Fitting a minibinder to a helical surface of a fungal BTB domain-containing protein

An exposed helical surface poses a problem of mixed chemistry: a partner must cover its hydrocarbon side chains without stranding the polar and charged groups among them. Here the surface belonged to a BTB domain-containing protein from the Colletotrichum gloeosporioides species complex, and the partner was a 75-residue minibinder. Nothing was measured: the structures were predicted, and each mutation's effect was judged from how the model rated the interface.

Target sequence: MSPFGDQDQYLLMSGILSDCMVICGDKSWNLHKTILCTRSSYFKSVLLNNWPEAKISKVEITEYTPDEIDQLIRFIYLGKVNFQPFEKANTILHNCARLWILGDYFNVQALCDEVMDYLTNKVVPRNGRLAEAQGFSLNPQDWLDAGRCIYTEYEKKHKLKDAFLAITLDKIFVRKQAINMREYKTLCREYNQFGTDAMLKLIKDGTTRLQ

Starting binder: MKIVLPIKLKSKGHVGTIVIDDSQSPPEIAEQLERDVKKVVKKLQKKGSSPDDFVELFEQVIDLLEELEERMRRR

Structure prediction before any mutation:
């Protein structure tokens, strides 16, 4: 937790001293250039790149939903993600994928790092232990939604893909329980590269255990 | 002893053969297995793979890996 989280939360909630506005759909936020620009190079580029007679003090975002932008802004100010709602709804994988993509698009590396730390510590198998022993229960629709999200955004090798594939091999392919699952077949059909990636990771992980 | 696993898929027929000499060192076995499976995957990519092709391939490869792990434990 940031030692200045309470002060930044007050600035966010009150809008006091705001000097810019972010707009997404029907929502707007009165925000602070110093906070946005020092924590996101996306906002630095957009807010500090102006025509000679006019500085842009408003940023309209059309690529994401208002709820996603709210999550981004709250992270920029507060420095943490609240994963509890995702845990309760059993939508961890899809929401983590969306948050990582959001952090990547807005160049907020700390958000990407927090998501990966959470996945590594709570979801991805470690030391040969199943994720269920760590309290994680796979939701097949959540898994499919995450896979769609990841494979739409990243064609090449990527750490989010690696985490997704590790979870897949642990939960879906071990003991052959889920390879006949509709969601697995759907993802393979929609993204031919997923089937290839999963097989290659199976072999790499399996041959490492032989050595 | 050599383990010979012809990979046969219902929709594609024979798509490759995995040949492992279980008297070799574990690194040599791992390298050969990776090469053979990569060849099968590349052939599937060229022929147009389906979800069922990967299900069948995963089943066969998982079984082979379990057999190899058991044999390596006994060595």
């Amino acid at each position: 937790m940031s030692p200045f989280g309470d002060q930044d939360q007050y600035l966010l909630m009150s809008g006091i001293l705001s000097d810019c506005m972010v707009i997404c759909g029907d929502k707007s936020w009165n925000l602070h250039k110093t906070i946005l620009c020092t924590r996101s190079s996306y906002f630095k580029s957009v807010l500090l790149n102006n025509w000679p007679e006019a500085k842009i003090s408003k940023v309209e975002i059309t690529e994401y939903t208002p709820d996603e932008i709210d999550q981004l802004i709250r992270f920029i100010y507060l420095g943490k993600v609240n994963f509890q709602p995702f845990e309760k709804a059993n939508t961890i994988l899809h929401n983590c994928a969306r948050l990582w993509i959001l952090g990547d698009y807005f160049n907020v590396q700390a958000l990407c790092d927090e998501v990966m730390d959470y996945l590594t510590n709570k979801v991805v198998p470690r030391n040969g232990r199943l994720a269920e022993a760590q309290g994680f229960s796979l939701n097949p629709q959540d898994w499919l939604d995450a896979g769609r999200c990841i494979y739409t955004e990243y064609e090449k090798k990527h750490k989010l893909k690696d985490a997704f594939l590790a979870i897949t091999l642990d939960k879906i392919f071990v003991r052959k329980q889920a390879i006949n699952m509709r969601e697995y077949k759907t993802l393979c059909r929609e993204y031919n590269q997923f089937g290839t990636d999963a097989m290659l990771k199976l072999i790499k992980d399996g041959t490492t255990r032989l050595q | 002893m050599k383990i010979v696993l012809p990979i046969k898929l219902k929709s594609k027929g024979h798509v490759g053969t995995i040949v492992i000499d279980d008297s070799q060192s574990p690194p040599e076995i791992a390298e050969q297995l990776e090469r053979d499976v990569k060849k099968v995957v590349k052939k599937l990519q060229k022929k147009g793979s389906s979800p069922d092709d990967f299900v069948e391939l995963f089943e066969q490869v998982i079984d082979l890996l379990e057999e190899l792990e058991e044999r390596m434990r006994r060595r």

The target presented a nonpolar stretch including Phe173, Met199, Leu202, Ile203 and Leu210, bordered by the basic Lys176, Lys185, Arg189 and Arg209. The binder met it mainly with two helices. Below, residues numbered up to 75 are the binder's, and higher numbers are the target's. Each mutant was made from, and compared with, the running best.

1. The first mutation, p.Leu65Ile, altered a second-helix leucine that lay against Leu202 and Gly206. Predicted affinity decreased, and the starting design stayed the running best. Isoleucine kept Leu202 but lost Gly206. Glycine leaves a hollow on a helix surface, and a side chain that branches nearer its own backbone probably fitted that hollow less well.

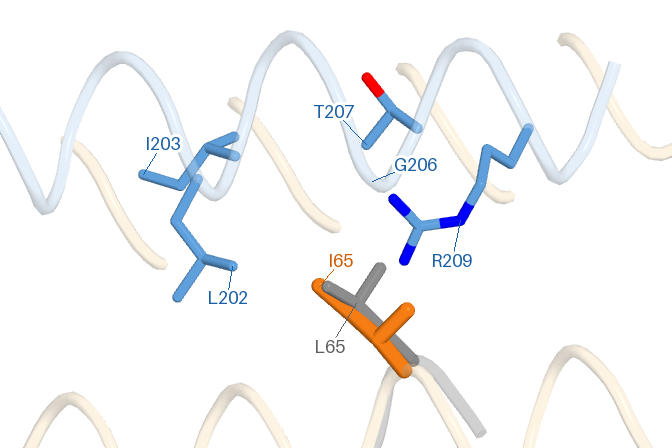
p.Leu65Ile beside Leu202 and Gly206, with the old side chain in gray, the new one in orange and target residues in blue. In every panel, a dashed line is a polar contact in that particular model; the description keeps to bonds found in a majority of the models.

2. In p.Phe54Met/p.Phe58Gln/p.Leu68Thr, three nonpolar residues of the second helix were replaced. Phe54 had covered Gly195 and Thr196, Phe58 had touched Phe173, Ala198, Met199 and Leu202, and Leu68 had met Leu210. The mutant was more likely to bind, by the model, and became the running best. Met54 lay on Gly195 and Met199, and Thr68 retained Leu210. Gln58 stayed against Met199 and Leu202 while hydrogen-bonding to Tyr184 and the Gly195 backbone. An amide satisfying polar groups within a greasy patch was a plausible advantage, although no mutation was tested alone.

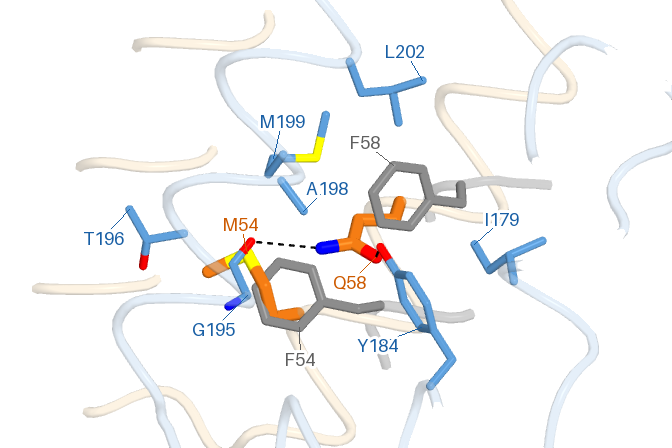
p.Phe58Gln and p.Phe54Met near Tyr184, Gly195, Met199 and Leu202.

3. Val37, on the first helix, touched Ile203, while Leu65 sat on Gly206 and Thr68 on Leu210. With p.Val37Arg/p.Leu65Gln/p.Thr68Asp, predicted affinity fell sharply. The model could not place the binder with confidence, so no new contacts could be read. Charged and polar groups are costly to strip of water, and this nonpolar surface presumably offered little in return.

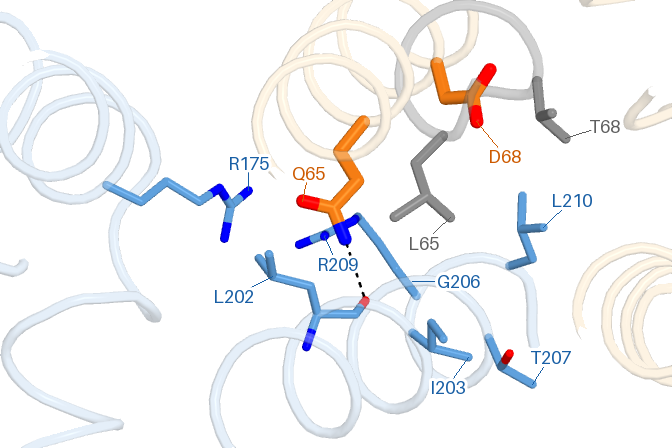
p.Leu65Gln and p.Thr68Asp, with Gly206, Arg209 and Leu210 of the target.

4. The mutation p.Glu66Arg reversed the charge of a residue that formed a salt bridge with Lys176. By the model, this mutant was less likely to bind. Arg66 brought a positive charge close to the lysine, and repulsion was a likely cause. Nearby, Gln58 lost contact with Leu202, and Ile62 with Ile179.

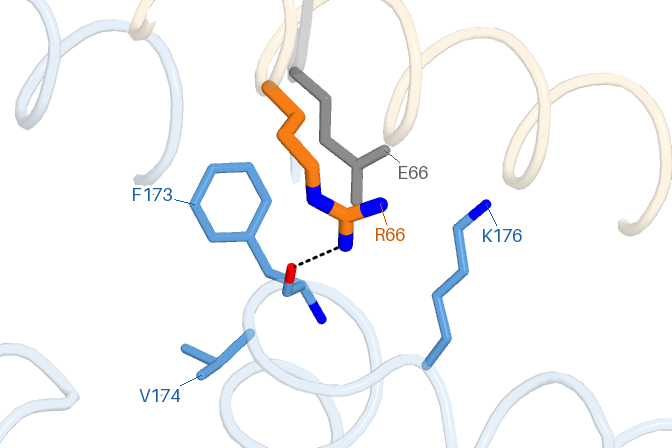
p.Glu66Arg next to Lys176 and Phe173.

5. The same glutamate, still paired with Lys176, was made neutral by p.Glu66Met. Predicted affinity was essentially unchanged, and the running best stood. Met66 leaned on Phe173, and Glu69 gained a salt bridge to Arg209. The Glu66 ion pair thus seemed replaceable, suggesting that arginine had suffered from its like charge more than from the missing bridge.

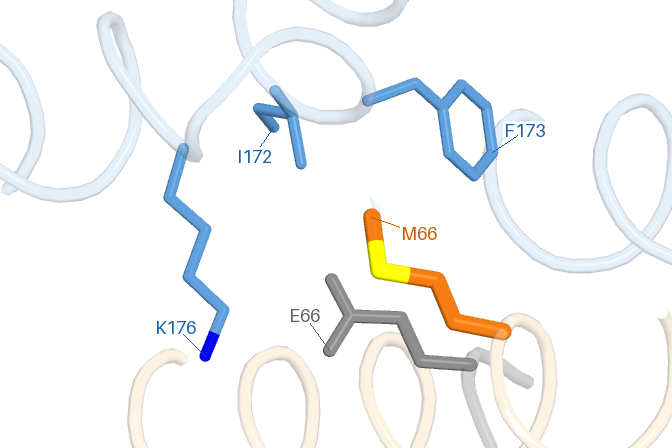
p.Glu66Met among Ile172, Phe173 and Lys176.

6. On the first helix, p.Lys38Tyr replaced a lysine that only grazed Leu200. The mutant was about as likely to bind, by the model, and was not kept. The ring reached both Leu200 and Ile203, but covering this apparently peripheral surface brought no evident benefit.

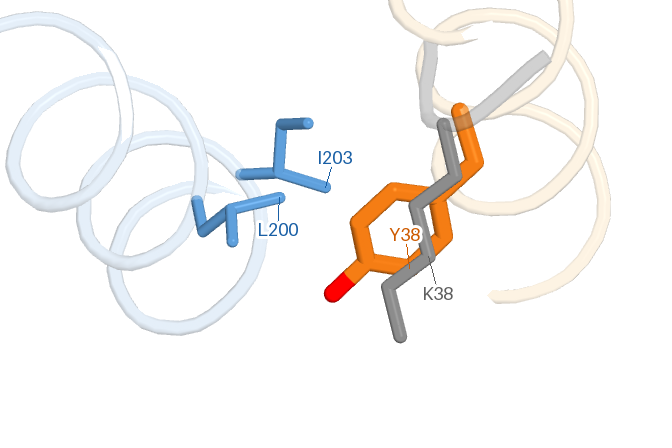
p.Lys38Tyr alongside Leu200 and Ile203.

7. Next came p.Gln58Leu/p.Ile62Leu/p.Met72Ile. Gln58 had bonded to Tyr184 and Gly195, Ile62 had touched Ile172, Lys176, Ile179 and Leu202, and Met72 had rested on Leu210. Predicted affinity declined. Leu58 met Phe173, Met199 and Leu202 but could form no side-chain hydrogen bonds. Leu62 touched only Phe173 and Leu202, while Ile72 kept Leu210. The lost hydrogen bonds offered one explanation, and the altered packing at position 62 another.

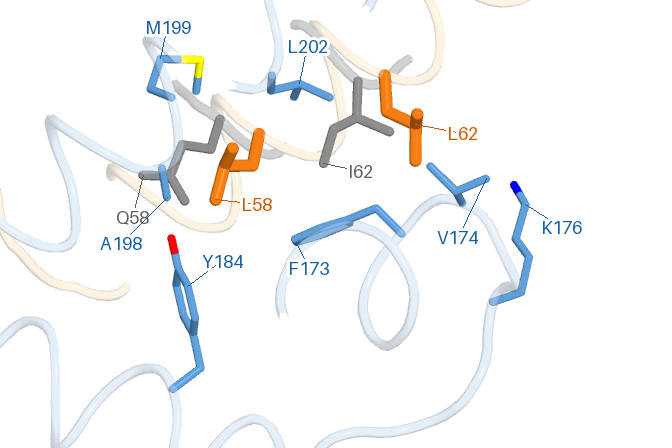
p.Gln58Leu and p.Ile62Leu near Phe173, Lys176, Tyr184 and Leu202.

8. With p.Leu65Glu, a carboxylate took the place of the leucine over Gly206. The model rated this mutant far less likely to bind. Glu65 still lay on Gly206 and even formed a salt bridge with Arg209, while Leu33 lost Thr207 and Val61 lost Leu202. The new ion pair probably could not repay the cost of putting a charge where leucine had fitted.

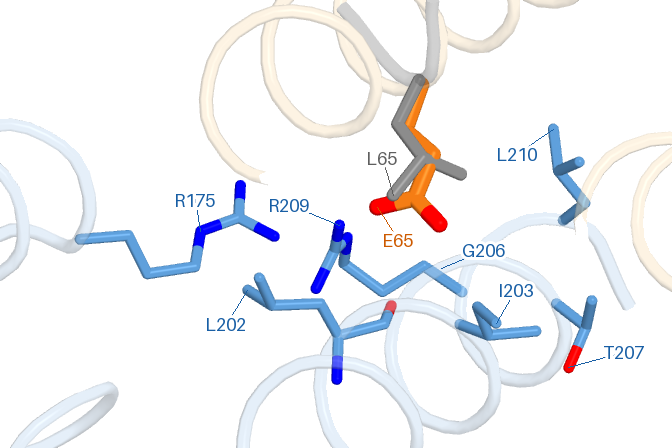
p.Leu65Glu with Leu202, Gly206 and Arg209.

9. The mutant p.Glu34Val/p.Leu65Ile/p.Glu69Ser changed residues that contacted Ile203, Gly206 and Leu210, respectively. A large decrease in predicted affinity followed. Val34 kept Ile203, and this time Ile65 kept Gly206, but the short Ser69 scarcely reached Arg209 or Leu210. Isoleucine had already been unfavorable alone, so its shape may have mattered even with the glycine contact intact. Shortening residues 34 and 69 may have added to the loss.

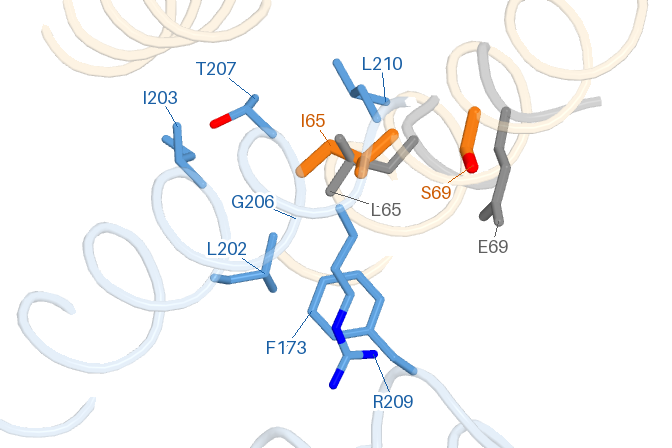
p.Leu65Ile and p.Glu69Ser near Gly206, Arg209 and Leu210.

10. In p.Met54Tyr/p.Leu65Gln/p.Met72Trp, aromatic rings replaced the methionines on Gly195 and Met199 (Met54) and on Leu210 (Met72), and an amide replaced the leucine on Gly206. The mutant was much less likely to bind, by the model. No reliable arrangement of the complex emerged. Gln65 was shared with the third mutant, which had fared similarly, making it a suspect, though crowding by either ring could not be excluded.

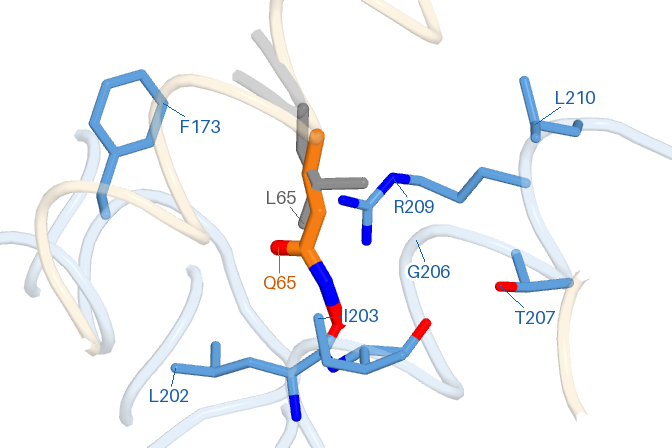
p.Leu65Gln, with the target's Leu202, Gly206 and Leu210.

11. Ala30 touched Thr207 and Gln211, Glu34 touched Ile203, and Leu57 touched Met199. Changing them by p.Ala30Gly/p.Glu34Lys/p.Leu57Phe lowered predicted affinity. Phe57 held on to Met199, but Gly30 and Lys34 merely brushed the target, and Pro26 and Ile29 now met Leu210. The first helix seemed to have shifted, perhaps because glycine both removed a packing methyl group and favored a helix less than alanine.

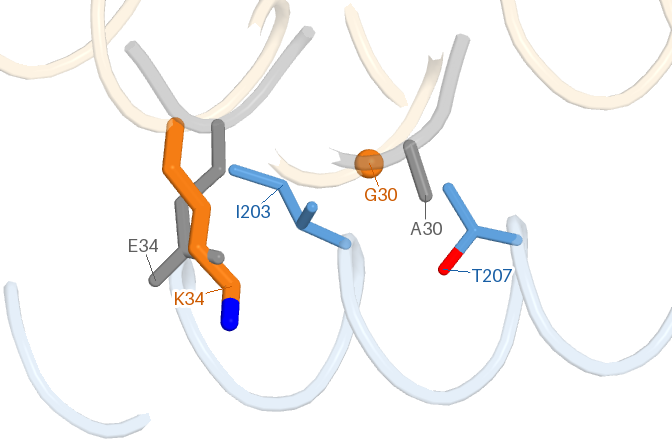
p.Glu34Lys and p.Ala30Gly near Ile203 and Thr207, with the old binder laid onto the new pose.

12. The mutations p.Glu34Ile/p.Asp52Gln/p.Gln58Ile replaced a glutamate lying on Ile203, an aspartate paired with Arg189, and the glutamine bonded to Tyr184 and Gly195. Predicted affinity dropped steeply. Ile34 kept Ile203, but Gln52 only skimmed Lys185, and Ile58 touched Met199 alone. Both the salt bridge and the hydrogen bonds were gone. As with the seventh mutant, the result fitted a preference for glutamine at position 58 without isolating it.

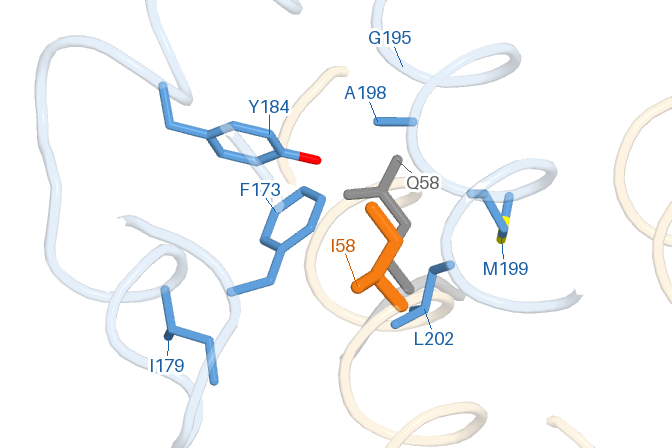
p.Gln58Ile among Tyr184, Gly195, Met199 and Leu202.

13. In p.Pro51Ala/p.Val55Leu/p.Asp63Gln, the proline had lain on Cys188 and Arg189, the valine had met Tyr184, Lys185 and Cys188, and the aspartate had paired with Lys176. The model found no appreciable change in the likelihood of binding, and the running best was retained. Ala51 and Leu55 reproduced the old contacts, while Gln63 hardly reached Lys176. Another bridge to this lysine appeared dispensable, possibly because Glu66 remained available.

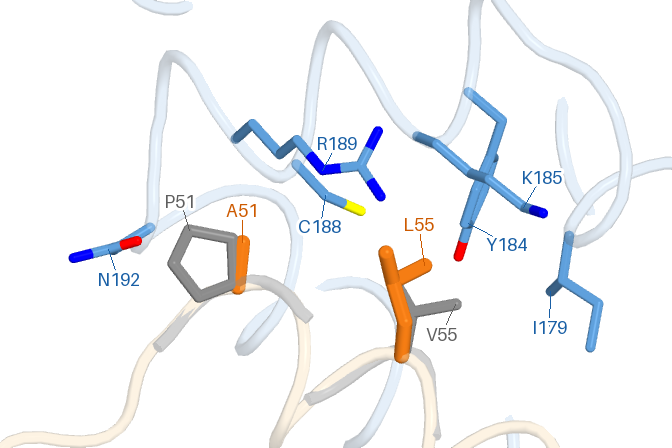
p.Val55Leu and p.Pro51Ala against Tyr184, Lys185, Cys188 and Arg189.

14. The mutation p.Val61Tyr enlarged a second-helix residue that rested on Met199 and Leu202. Predicted affinity increased, and this mutant became the running best. Tyr61 kept those partners and extended to Phe173 and Ile203, while Ala30 and Leu65 gained Leu210. The ring probably filled central space that valine had left open, in contrast to the more peripheral tyrosine tried at position 38.

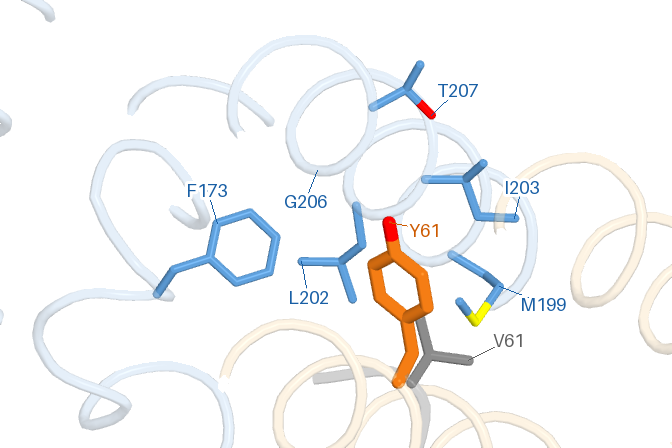
p.Val61Tyr among Phe173, Met199, Leu202 and Ile203.

15. Met72, near the binder's C terminus, lay against Leu210 and was shortened by p.Met72Leu. Predicted affinity stayed about level, so the running best did not change. Leu72 made only glancing contact with Leu210, suggesting that close packing by this outlying residue mattered little.

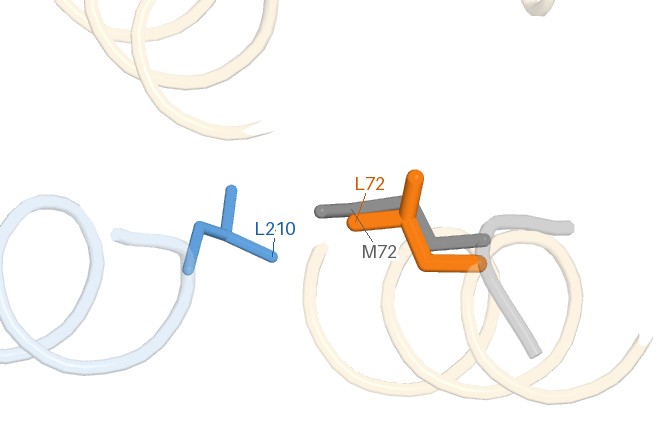
p.Met72Leu beside Leu210.

The best design overall was the fourteenth mutant, carrying p.Phe54Met/p.Phe58Gln/p.Val61Tyr/p.Leu68Thr. Its interface was predicted with confidence, and by the model it was far more likely to bind than the starting design.

Final binder: MKIVLPIKLKSKGHVGTIVIDDSQSPPEIAEQLERDVKKVVKKLQKKGSSPDDMVELQEQYIDLLEETEERMRRR

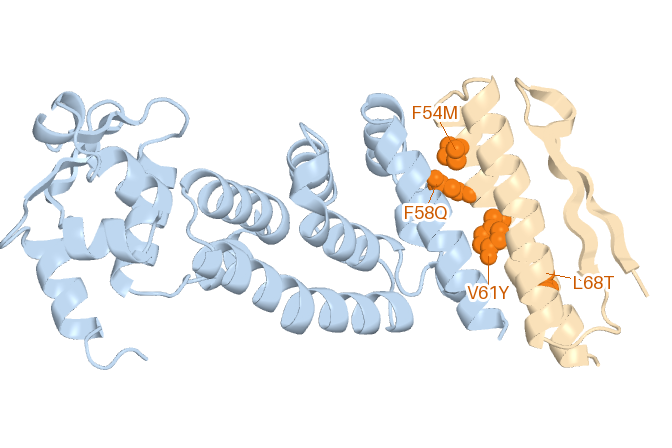
The whole final complex, with the target in pale blue, the binder in pale orange and the side chains that differ from the start as orange spheres.

The predictions favored a second helix that filled the target's nonpolar center with well-matched shapes: tyrosine at position 61 across Phe173, Met199, Leu202 and Ile203, and leucine at 65 over Gly206. They also favored glutamine at 58, bonded to Tyr184 and the Gly195 backbone, although that evidence came only from combined mutations. Met54, Leu57, Ile62 and Thr68 completed the packing, supported by Ala30, Glu34 and Val37 on the first helix. Acidic residues at 52, 63, 66 and 69 complemented the basic rim, but the bridges from 63 and 66 each seemed replaceable, and positions 38, 51, 55 and 72 tolerated the modest or outlying changes tried in otherwise neutral mutants. The things to avoid, by the model, were a positive charge at 66 beside Lys176, probably a purely nonpolar residue at 58, and above all a β-branched, charged or polar substitute for Leu65.